Engineer: This nanobody covers a mostly helical surface, edged by strands, on an ANTAR domain-containing protein from Kineococcus.

Target: MLAVDGAVVSVAGRDAWRLPVGASDDAAAAAERWRFTVGQGPGGGDGAAEPLVVDADGLRTRWPALHDQLRRHTPFRSTVTLPLRLLLPGGATGPGVLDLHLHRERPLAPPGPGAAPLDLGPARRVAALVGAGLDATGAGATGAGAGEGHGEPDWMDAPTARARQRVWMVISMAQQVLAVERADALALLRATAYVQDRTLEDLAEDVVAGRTPLGSLRG

Starting binder: EVQLVESGGGLVQPGGSLRLSCAASGFTISGIFNGWFRQAPGQEREFVALISSSGGSIDYSDSARGRFTISRDNAKNTVYLQMNSLKPEDTGVYFCAALEFTYGGIFYPPFYWGQGTQVTVSS

Structure prediction before any mutation:
């Protein structure tokens, strides 16, 4: 039996960029922010093609930076990553990812001799319910404005999505202020976040508020 | 061609008000996040205000909160910044910015900057 303690739904983007659009609680949201901050984690690339079950030892050996941050800042010790299909604004379907986080170090009991393959049916049912919930909330908006007249709520206004979008904005600001390419701006921000033991979202909030000058990223 | 054009800047005395406009052309602002930024002489460009595509989420810098109001008119394809109780430290070039979001593609929105409009607050 899979005992899920936290969940995050994301829209998958190019180059392992993800837009988180929902999280079960603050701890799950933090776990996703740490994945993005360190630039590591299960289900890289455009999202997971197949379910991926990773115990604590697997996180430590394959993604040591993520493992350290999850232990220090979250109660989570293992993960299950599942592919999703999401209904996007404008009615298109796109790839998504469901990250399931668990307090236990092994998400599933080790198989015994002659054991059947691991059953991910419960995790797939959770993914289906989350997808259906997102579809329902996406269908309900109406309004007088041109944007609102399109019949979809802007789920990009969700708190987790807004936090990530501020990071994208800060990356663009850093490109302009520092005259560097996007990849270099992201690398500088990640290095700064690492030194300060903070998420990119927290660092971006300080930049947006005017508390951290972008010129300081160079050292 | 994609453009953001700011207007409404000028010279104003401390305590005065200005309303900045940002007209978009070559794209629509519906479905796009918009922000205002400013740059004082010798300073870095800093964030002032952000408004979500729906208008439902608005953020301000600490220096702008309580004095400035960002708004959007999707029908006119325009974003505004109402600036009240202006202070000399508000002097600078004000830039409009947009994140263009293209449906059906990957979530990797480009970021666009306007050319800027000068605001000068002096006694």
């Amino acid at each position: 039996m899979l005992a899920v303690d936290g969940a995050v739904v994301s829209v998958a983007g190019r180059d392992a960029w993800r837009l988180p659009v929902g999280a079960s609680d603050d701890a799950a949201a933090a776990a996703e922010r740490w994945r993005f901050t360190v630039g590591q984690g299960p289900g890289g690339g455009d999202g997971a093609a197949e379910p991926l079950v990773v115990d604590a030892d697997g996180l430590r050996t394959r993604w040591p930076a993520l493992h350290d941050q999850l232990r220090r800042h979250t109660p989570f010790r293992s993960t299950v990553t599942l592919p999703l299909r999401l209904l996007l604004p404008g009615g298109a379907t796109g790839p998504g990812v469901l990250d399931l986080h668990l307090h236990r170090e092994r998400p599933l009991a080790p198989p015994g001799p002659g054991a059947a393959p691991l059953d991910l049916g419960p995790a797939r049912r959770v993914a289906a319910l989350v997808g259906a919930g997102l579809d329902a909330t996406g269908a309900g908006a109406t309004g007088a404005g041109a944007g609102e007249g399109h019949g979809e709520p802007d789920w990009m206004d969700a708190p987790t999505a807004r936090a990530r979008q501020r990071v994208w904005m800060v990356i663009s600001m850093a490109q302009q202020v520092l005259a560097v390419e996007r990849a270099d701006a992201l690398a500088l921000l990640r290095a700064t976040a690492y030194v300060q033991d903070r998420t990119l979202e927290d660092l971006a909030e300080d930049v947006v508020a005017g508390r951290t000058p972008l010129g300081s990223l160079r050292g | 061609e994609v453009q953001l054009v700011e207007s409404g800047g000028g010279l104003v005395q401390p305590g005065g008000s200005l309303r900045l406009s940002c007209a978009a052309s070559g794209f629509t602002i519906s479905g796009i996040f918009n922000g205002w930024f400013r740059q004082a002489p010798g300073q870095e460009r800093e964030f002032v205000a952000l408004i979500s595509s729906s208008g439902g989420s608005i953020d301000y810098s600490d220096s702008a909160r309580g004095r400035f109001t960002i708004s959007r008119d999707n029908a006119k394809n325009t974003v505004y910044l109402q600036m009240n109780s202006l202070k000399p430290e508000d002097t600078g070039v004000y830039f409009c910015a947009a994140l263009e979001f293209t449906y059906g593609g990957i979530f990797y929105p480009p970021f666009y900057w306007g050319q800027g409009t000068q605001v000068t607050v002096s006694s």

Analyst: All structures and outcomes here are computed predictions, untested by experiment.

Engineer: Round one edits the binder with Asp59→Trp in CDR2 and Phe107→His in CDR3. Asp59 forms salt bridges with target Arg162 and Arg166; Phe107 rests on target Leu19. Does this favour or disfavour binding?

Analyst: It disfavours predicted binding. No reliable pose emerges, but losing an acid beside two arginines is a plausible cost.

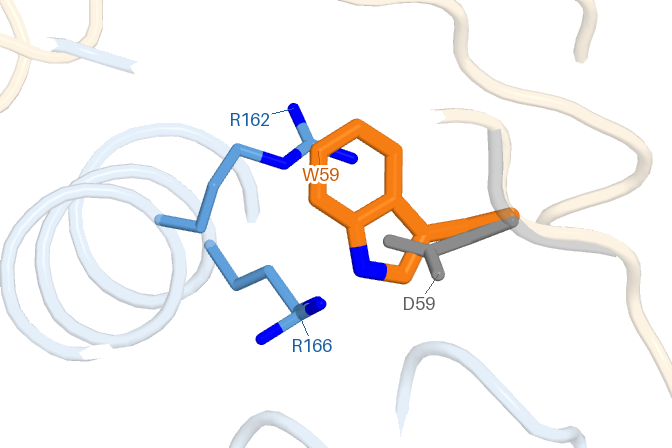
Asp59→Trp overlaid on the parent pose, old side chain gray, new orange, and target Arg162 and Arg166 blue. The close-ups each come from a single predicted structure, whose polar contacts are dashed; only those that persist from model to model count as bonds in the text.

Engineer: Next come Ser52→Asp, Phe101→Arg and Tyr108→Leu. Ser52 hydrogen-bonds to target Asp157, Phe101 meets target Met156, and Tyr108 contacts target Trp17 and Arg182. Weaker grip or stronger?

Analyst: Weaker, as modelled, with no dependable pose. Asp52 may repel target Asp157, though the edits aren't separated.

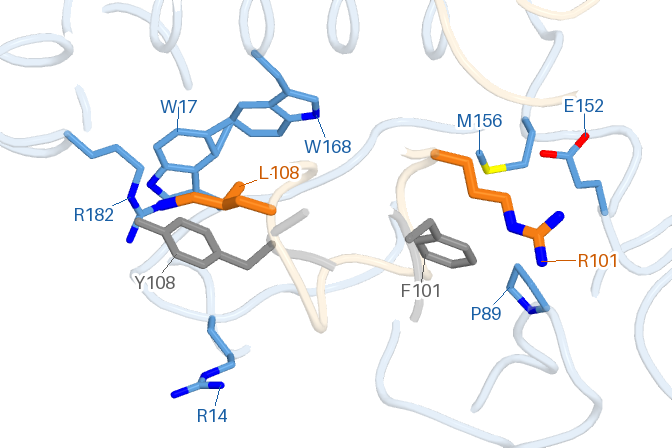
Tyr108→Leu and Phe101→Arg, with target Trp17, Met156 and Arg182.

Engineer: Would Phe33→Tyr, Gly104→Leu and Ile106→Phe change binding? Phe33, in CDR1, lies against target Arg162 and Gln165, Gly104 has no steady partner, and Ile106 meets target Arg14.

Analyst: Yes, predicted binding is stronger, and this becomes the parent sequence. Tyr33 hydrogen-bonds to target Asp157, Gln165 and the Met156 backbone. The other two only graze the target, so the hydroxyl is the likeliest contributor.

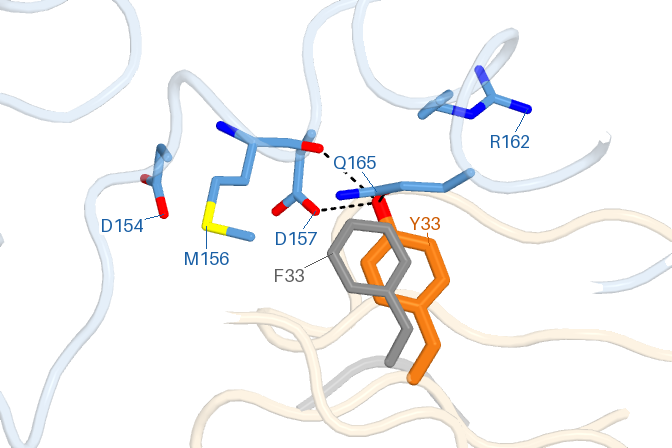
Phe33→Tyr, with target Met156, Asp157 and Gln165.

Engineer: Your verdict on Ile58→Leu with Tyr108→Gly: tighter, looser or the same? Ile58 brushes target Arg162; Tyr108 leans on target Trp17 and Arg182.

Analyst: Tighter in the prediction, so both carry forward. Leu58 has no steady contact, while Gly108's backbone hydrogen-bonds to target Arg182. The binder's framework gains packing on target Val170, Met173 and Val207, so removing the ring may let it settle differently.

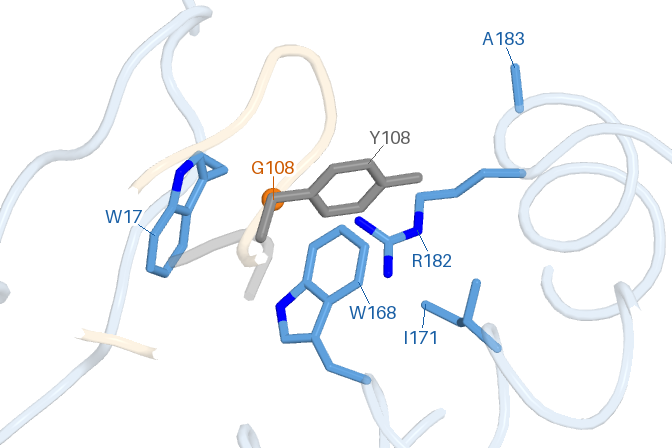
Tyr108→Gly, with target Trp17 and Arg182.

Engineer: Would Leu104→Gly with Phe106→Tyr hurt the grip? Leu104 now lacks a steady contact, and Phe106 grazes target Arg14 and Asp15.

Analyst: Yes, predicted binding falls sharply. Tyr106 presses on target Asp15, the pose shifts, and the framework loses contacts with target Met169, Val170 and Met173. Glycine may loosen CDR3.

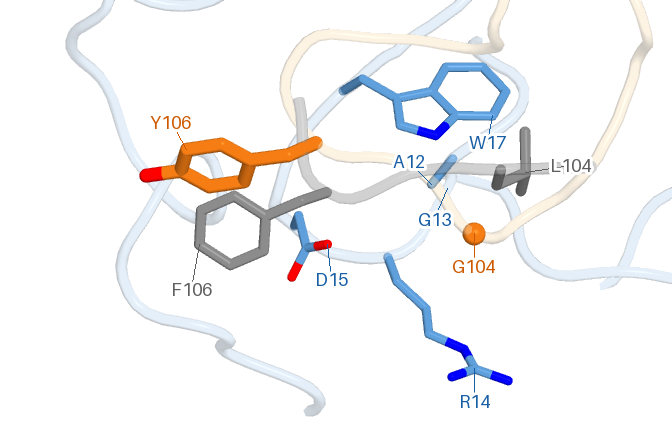
Phe106→Tyr and Leu104→Gly, with target Arg14, Asp15 and Trp17.

Engineer: Do Leu99→Val and Pro110→Trp, both in CDR3, favour binding? Leu99 sits against target Trp168 and Met169; Pro110 skims target Arg182.

Analyst: They are predicted to disfavour it strongly. Neither new residue holds a contact. Valine is probably too short for that hydrophobic patch, and proline may have shaped the loop.

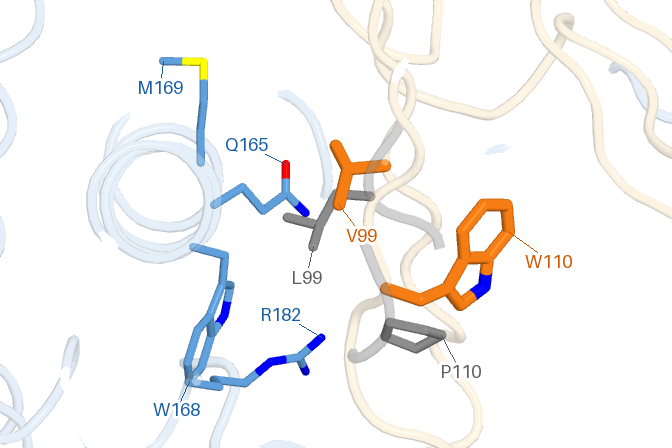
Leu99→Val and Pro110→Trp, with target Trp168, Met169 and Arg182.

Engineer: Round seven is Ser54→Asp with Asp59→Gly. Ser54 hydrogen-bonds to target Asp157, and Asp59 pairs with target Arg166. Does the grip weaken or strengthen?

Analyst: The modelled grip weakens greatly, leaving no trustworthy pose. Likely causes are a deleted salt bridge and a new acid beside target Asp157.

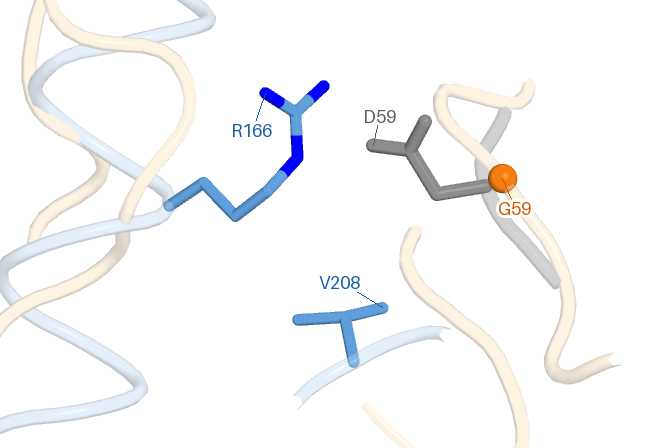
Asp59→Gly overlaid on the parent pose, with target Arg166 and Val208.

Engineer: Would Thr102→Asn with Phe107→Tyr bind any differently? Thr102 has no steady partner; Phe107 now just reaches target Arg182.

Analyst: Yes, far more weakly in the prediction. The pose is uncertain, and those sparse contacts don't explain the drop.

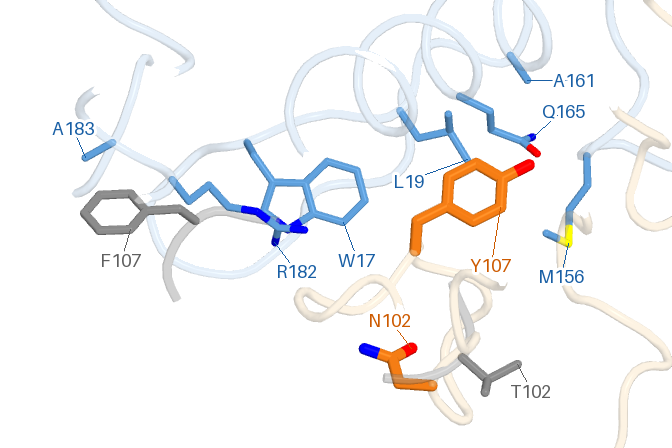
Phe107→Tyr and Thr102→Asn overlaid on the parent pose, with target Met156 and Arg182.

Engineer: Ser52→Lys with Gly108→Leu: tighter, looser or the same? Ser52 now only brushes target Asp157, and Gly108's backbone bonds to target Arg182.

Analyst: Looser, as computed. Lys52 forms a salt bridge with target Asp157, but Leu108 lacks the backbone bond, the pose shifts and some framework packing goes. The larger side chains may displace the binder.

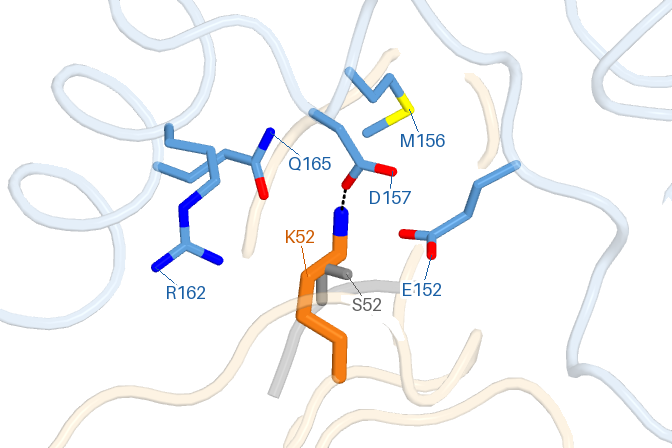
Ser52→Lys, with target Glu152 and Asp157.

Engineer: Would Phe107→Tyr with Phe111→Tyr hurt? Phe107 grazes target Arg182; Phe111 covers target Met169 and Ser172.

Analyst: Yes, binding is expected to weaken. Tyr111 keeps those partners, and Tyr107 meets target Arg14 and Asp15 while its backbone bonds to Arg182. Lost framework packing may outweigh those gains.

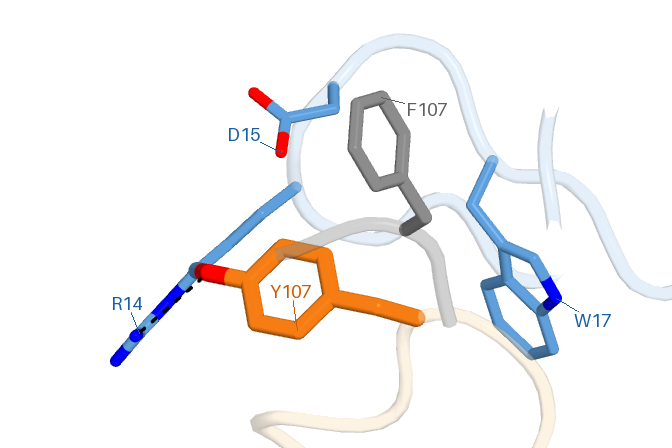
Phe107→Tyr, the parent overlaid on the new pose, with target Arg14 and Asp15.

Engineer: Do Ser53→Asn, Asp59→Glu and Phe101→Tyr favour binding? Ser53 skims target Met156 and Asp157, Asp59 pairs with target Arg166, and Phe101 nestles among target Leu19, Met156, Gln165 and Trp168.

Analyst: They disfavour it in the prediction. Asn53 and Glu59 keep the same contacts, while Tyr101 lies against only target Pro89 and Met156. Its hydroxyl may suit the largely nonpolar pocket poorly.

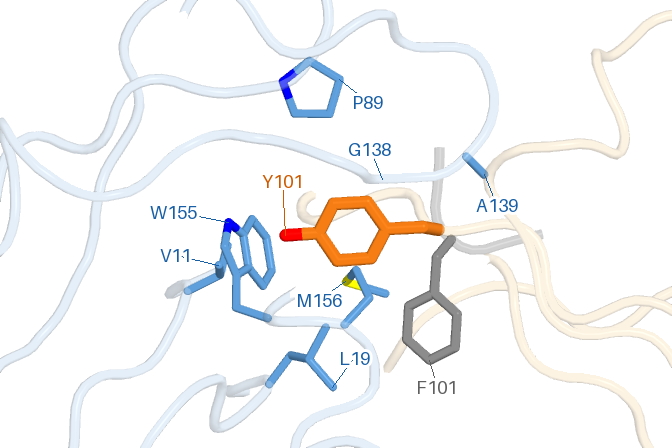
Phe101→Tyr, with target Leu19, Pro89 and Met156.

Engineer: Would Leu99→Ile, Phe106→Ile and Pro110→Lys alter binding? Leu99 contacts target Trp168 and Met169, Phe106 brushes target Arg14 and Asp15, and Pro110 grazes target Arg182.

Analyst: Yes, predicted binding is weaker. Ile99 keeps only target Met169, Ile106 skims target Arg14, and Lys110 finds no steady partner. As with valine, a beta-branched residue may fit position 99 poorly.

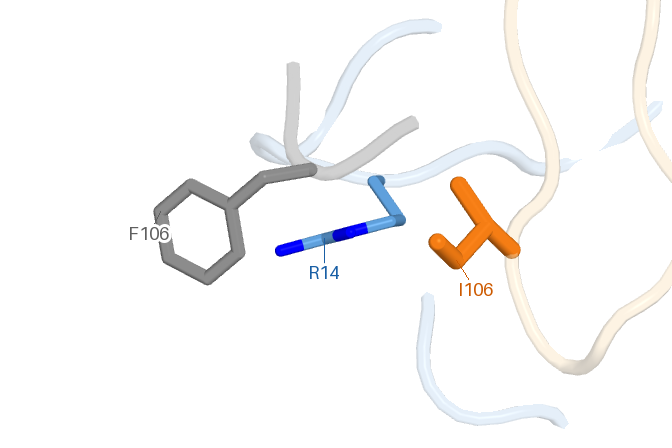
Phe106→Ile, the parent overlaid on the new pose, with target Arg14.

Engineer: Your verdict on Asn34→Leu, Ser57→Gly and Asp59→Arg? Asn34 just reaches target Met169, Ser57 hydrogen-bonds to target Arg162, and Asp59 pairs with target Arg166.

Analyst: Much looser, as modelled, without a reliable pose. Arg59 probably repels the target's arginines, and glycine cannot replace serine's hydroxyl.

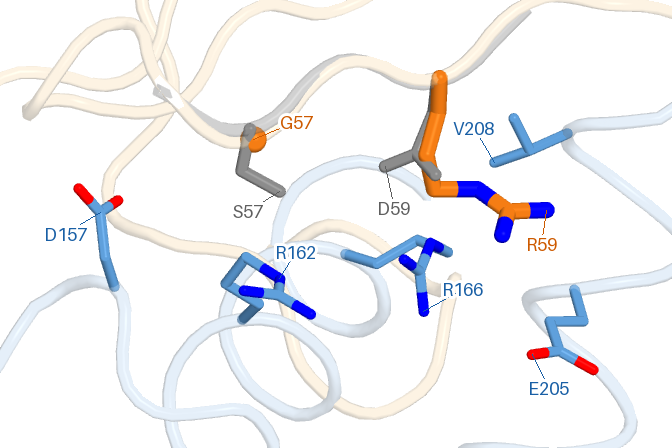
Asp59→Arg and Ser57→Gly overlaid on the parent pose, with target Arg162 and Arg166.

Engineer: Would Phe106→Pro with Phe111→Met hurt the grip? Phe106 skims target Arg14 and Asp15; Phe111 rests on target Met169 and Ser172.

Analyst: No, the predicted grip improves, and both join the parent sequence. Pro106 lies against target Arg182, Met111 keeps target Ser172, and binder Asp59 regains its bridge to target Arg162, although some framework packing goes. Proline may steady CDR3, but neither edit is isolated.

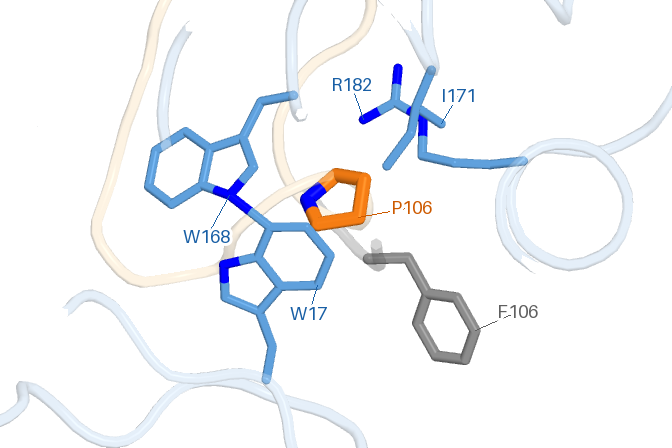
Phe106→Pro, the parent overlaid on the new pose, with target Trp168 and Arg182.

Engineer: Do Tyr33→Phe and Ser57→Val favour binding? Tyr33 hydrogen-bonds to target Met156, Asp157 and Gln165; Ser57 leans on target Arg162.

Analyst: They strongly disfavour predicted binding. Phe33 still meets target Gln165 but loses the hydrogen bonds, and neither Val57 nor binder Asp59 holds target Arg162. This again suggests the tyrosine hydroxyl matters, though valine may share the blame.

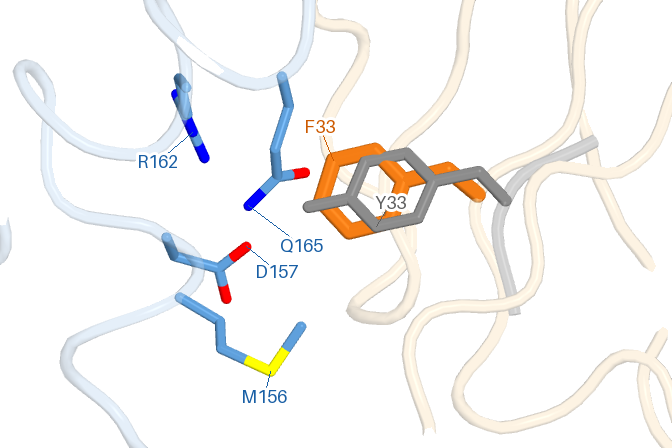
Tyr33→Phe, with target Met156, Asp157 and Gln165.

Engineer: Would Leu104→Tyr with Phe107→Tyr bind differently from the parent sequence? Leu104 brushes target Gly13, Arg14 and Trp17; Phe107 now sits on target Arg182 and Ala183.

Analyst: No, predicted binding is essentially unchanged, so the parent sequence stays. Tyr104 only grazes the target. Tyr107 adds a backbone bond to target Arg182 and contact with Leu186, apparently without net benefit.

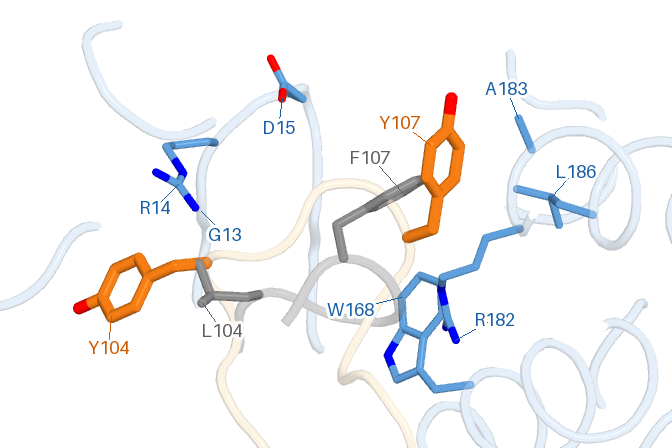
Phe107→Tyr and Leu104→Tyr, with target Arg14, Arg182 and Leu186.

Engineer: Which variant ranks highest?

Analyst: The one carrying Phe33→Tyr, Ile58→Leu, Gly104→Leu, Ile106→Pro, Tyr108→Gly and Phe111→Met. Its predicted binding is far better than the start's, with moderate confidence in the interface.

Final binder: EVQLVESGGGLVQPGGSLRLSCAASGFTISGIYNGWFRQAPGQEREFVALISSSGGSLDYSDSARGRFTISRDNAKNTVYLQMNSLKPEDTGVYFCAALEFTYLGPFGPPMYWGQGTQVTVSS

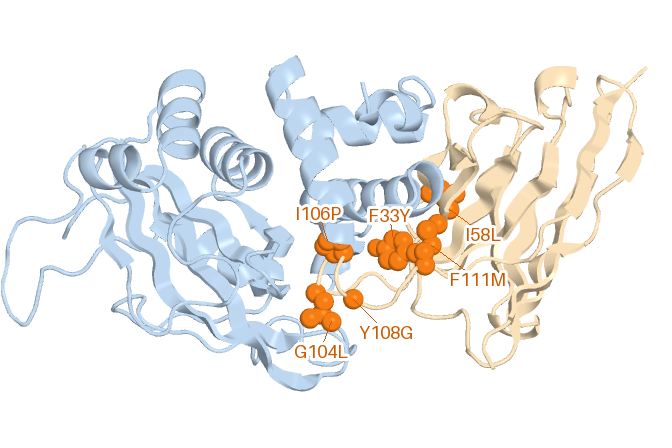
The final complex, target pale blue and binder pale orange, with side chains that differ from the start as orange spheres.

Engineer: What does this target want from a binder?

Analyst: Since the edits come in groups, each preference is an inference. At the polar patch, the predictions favour binder Tyr33 bonding to target Met156, Asp157 and Gln165, serines at binder positions 52, 54 and 57, and binder Asp59 facing target Arg162 and Arg166.

Around target Trp168, Met169 and Met173, they favour hydrophobic cover from binder Phe37, Phe47, Leu50, Leu99 and Phe101. Binder Pro106, Phe107 and Gly108 suit the region of target Arg182, and binder Met111 suits target Ser172. The unedited framework residues Glu44 and Asp62 hold the edge around target Leu214 and Arg211.

The predictions argue against acids beside target Asp157, removing or reversing the charge at binder position 59, beta-branching at 99 and bulk at 108.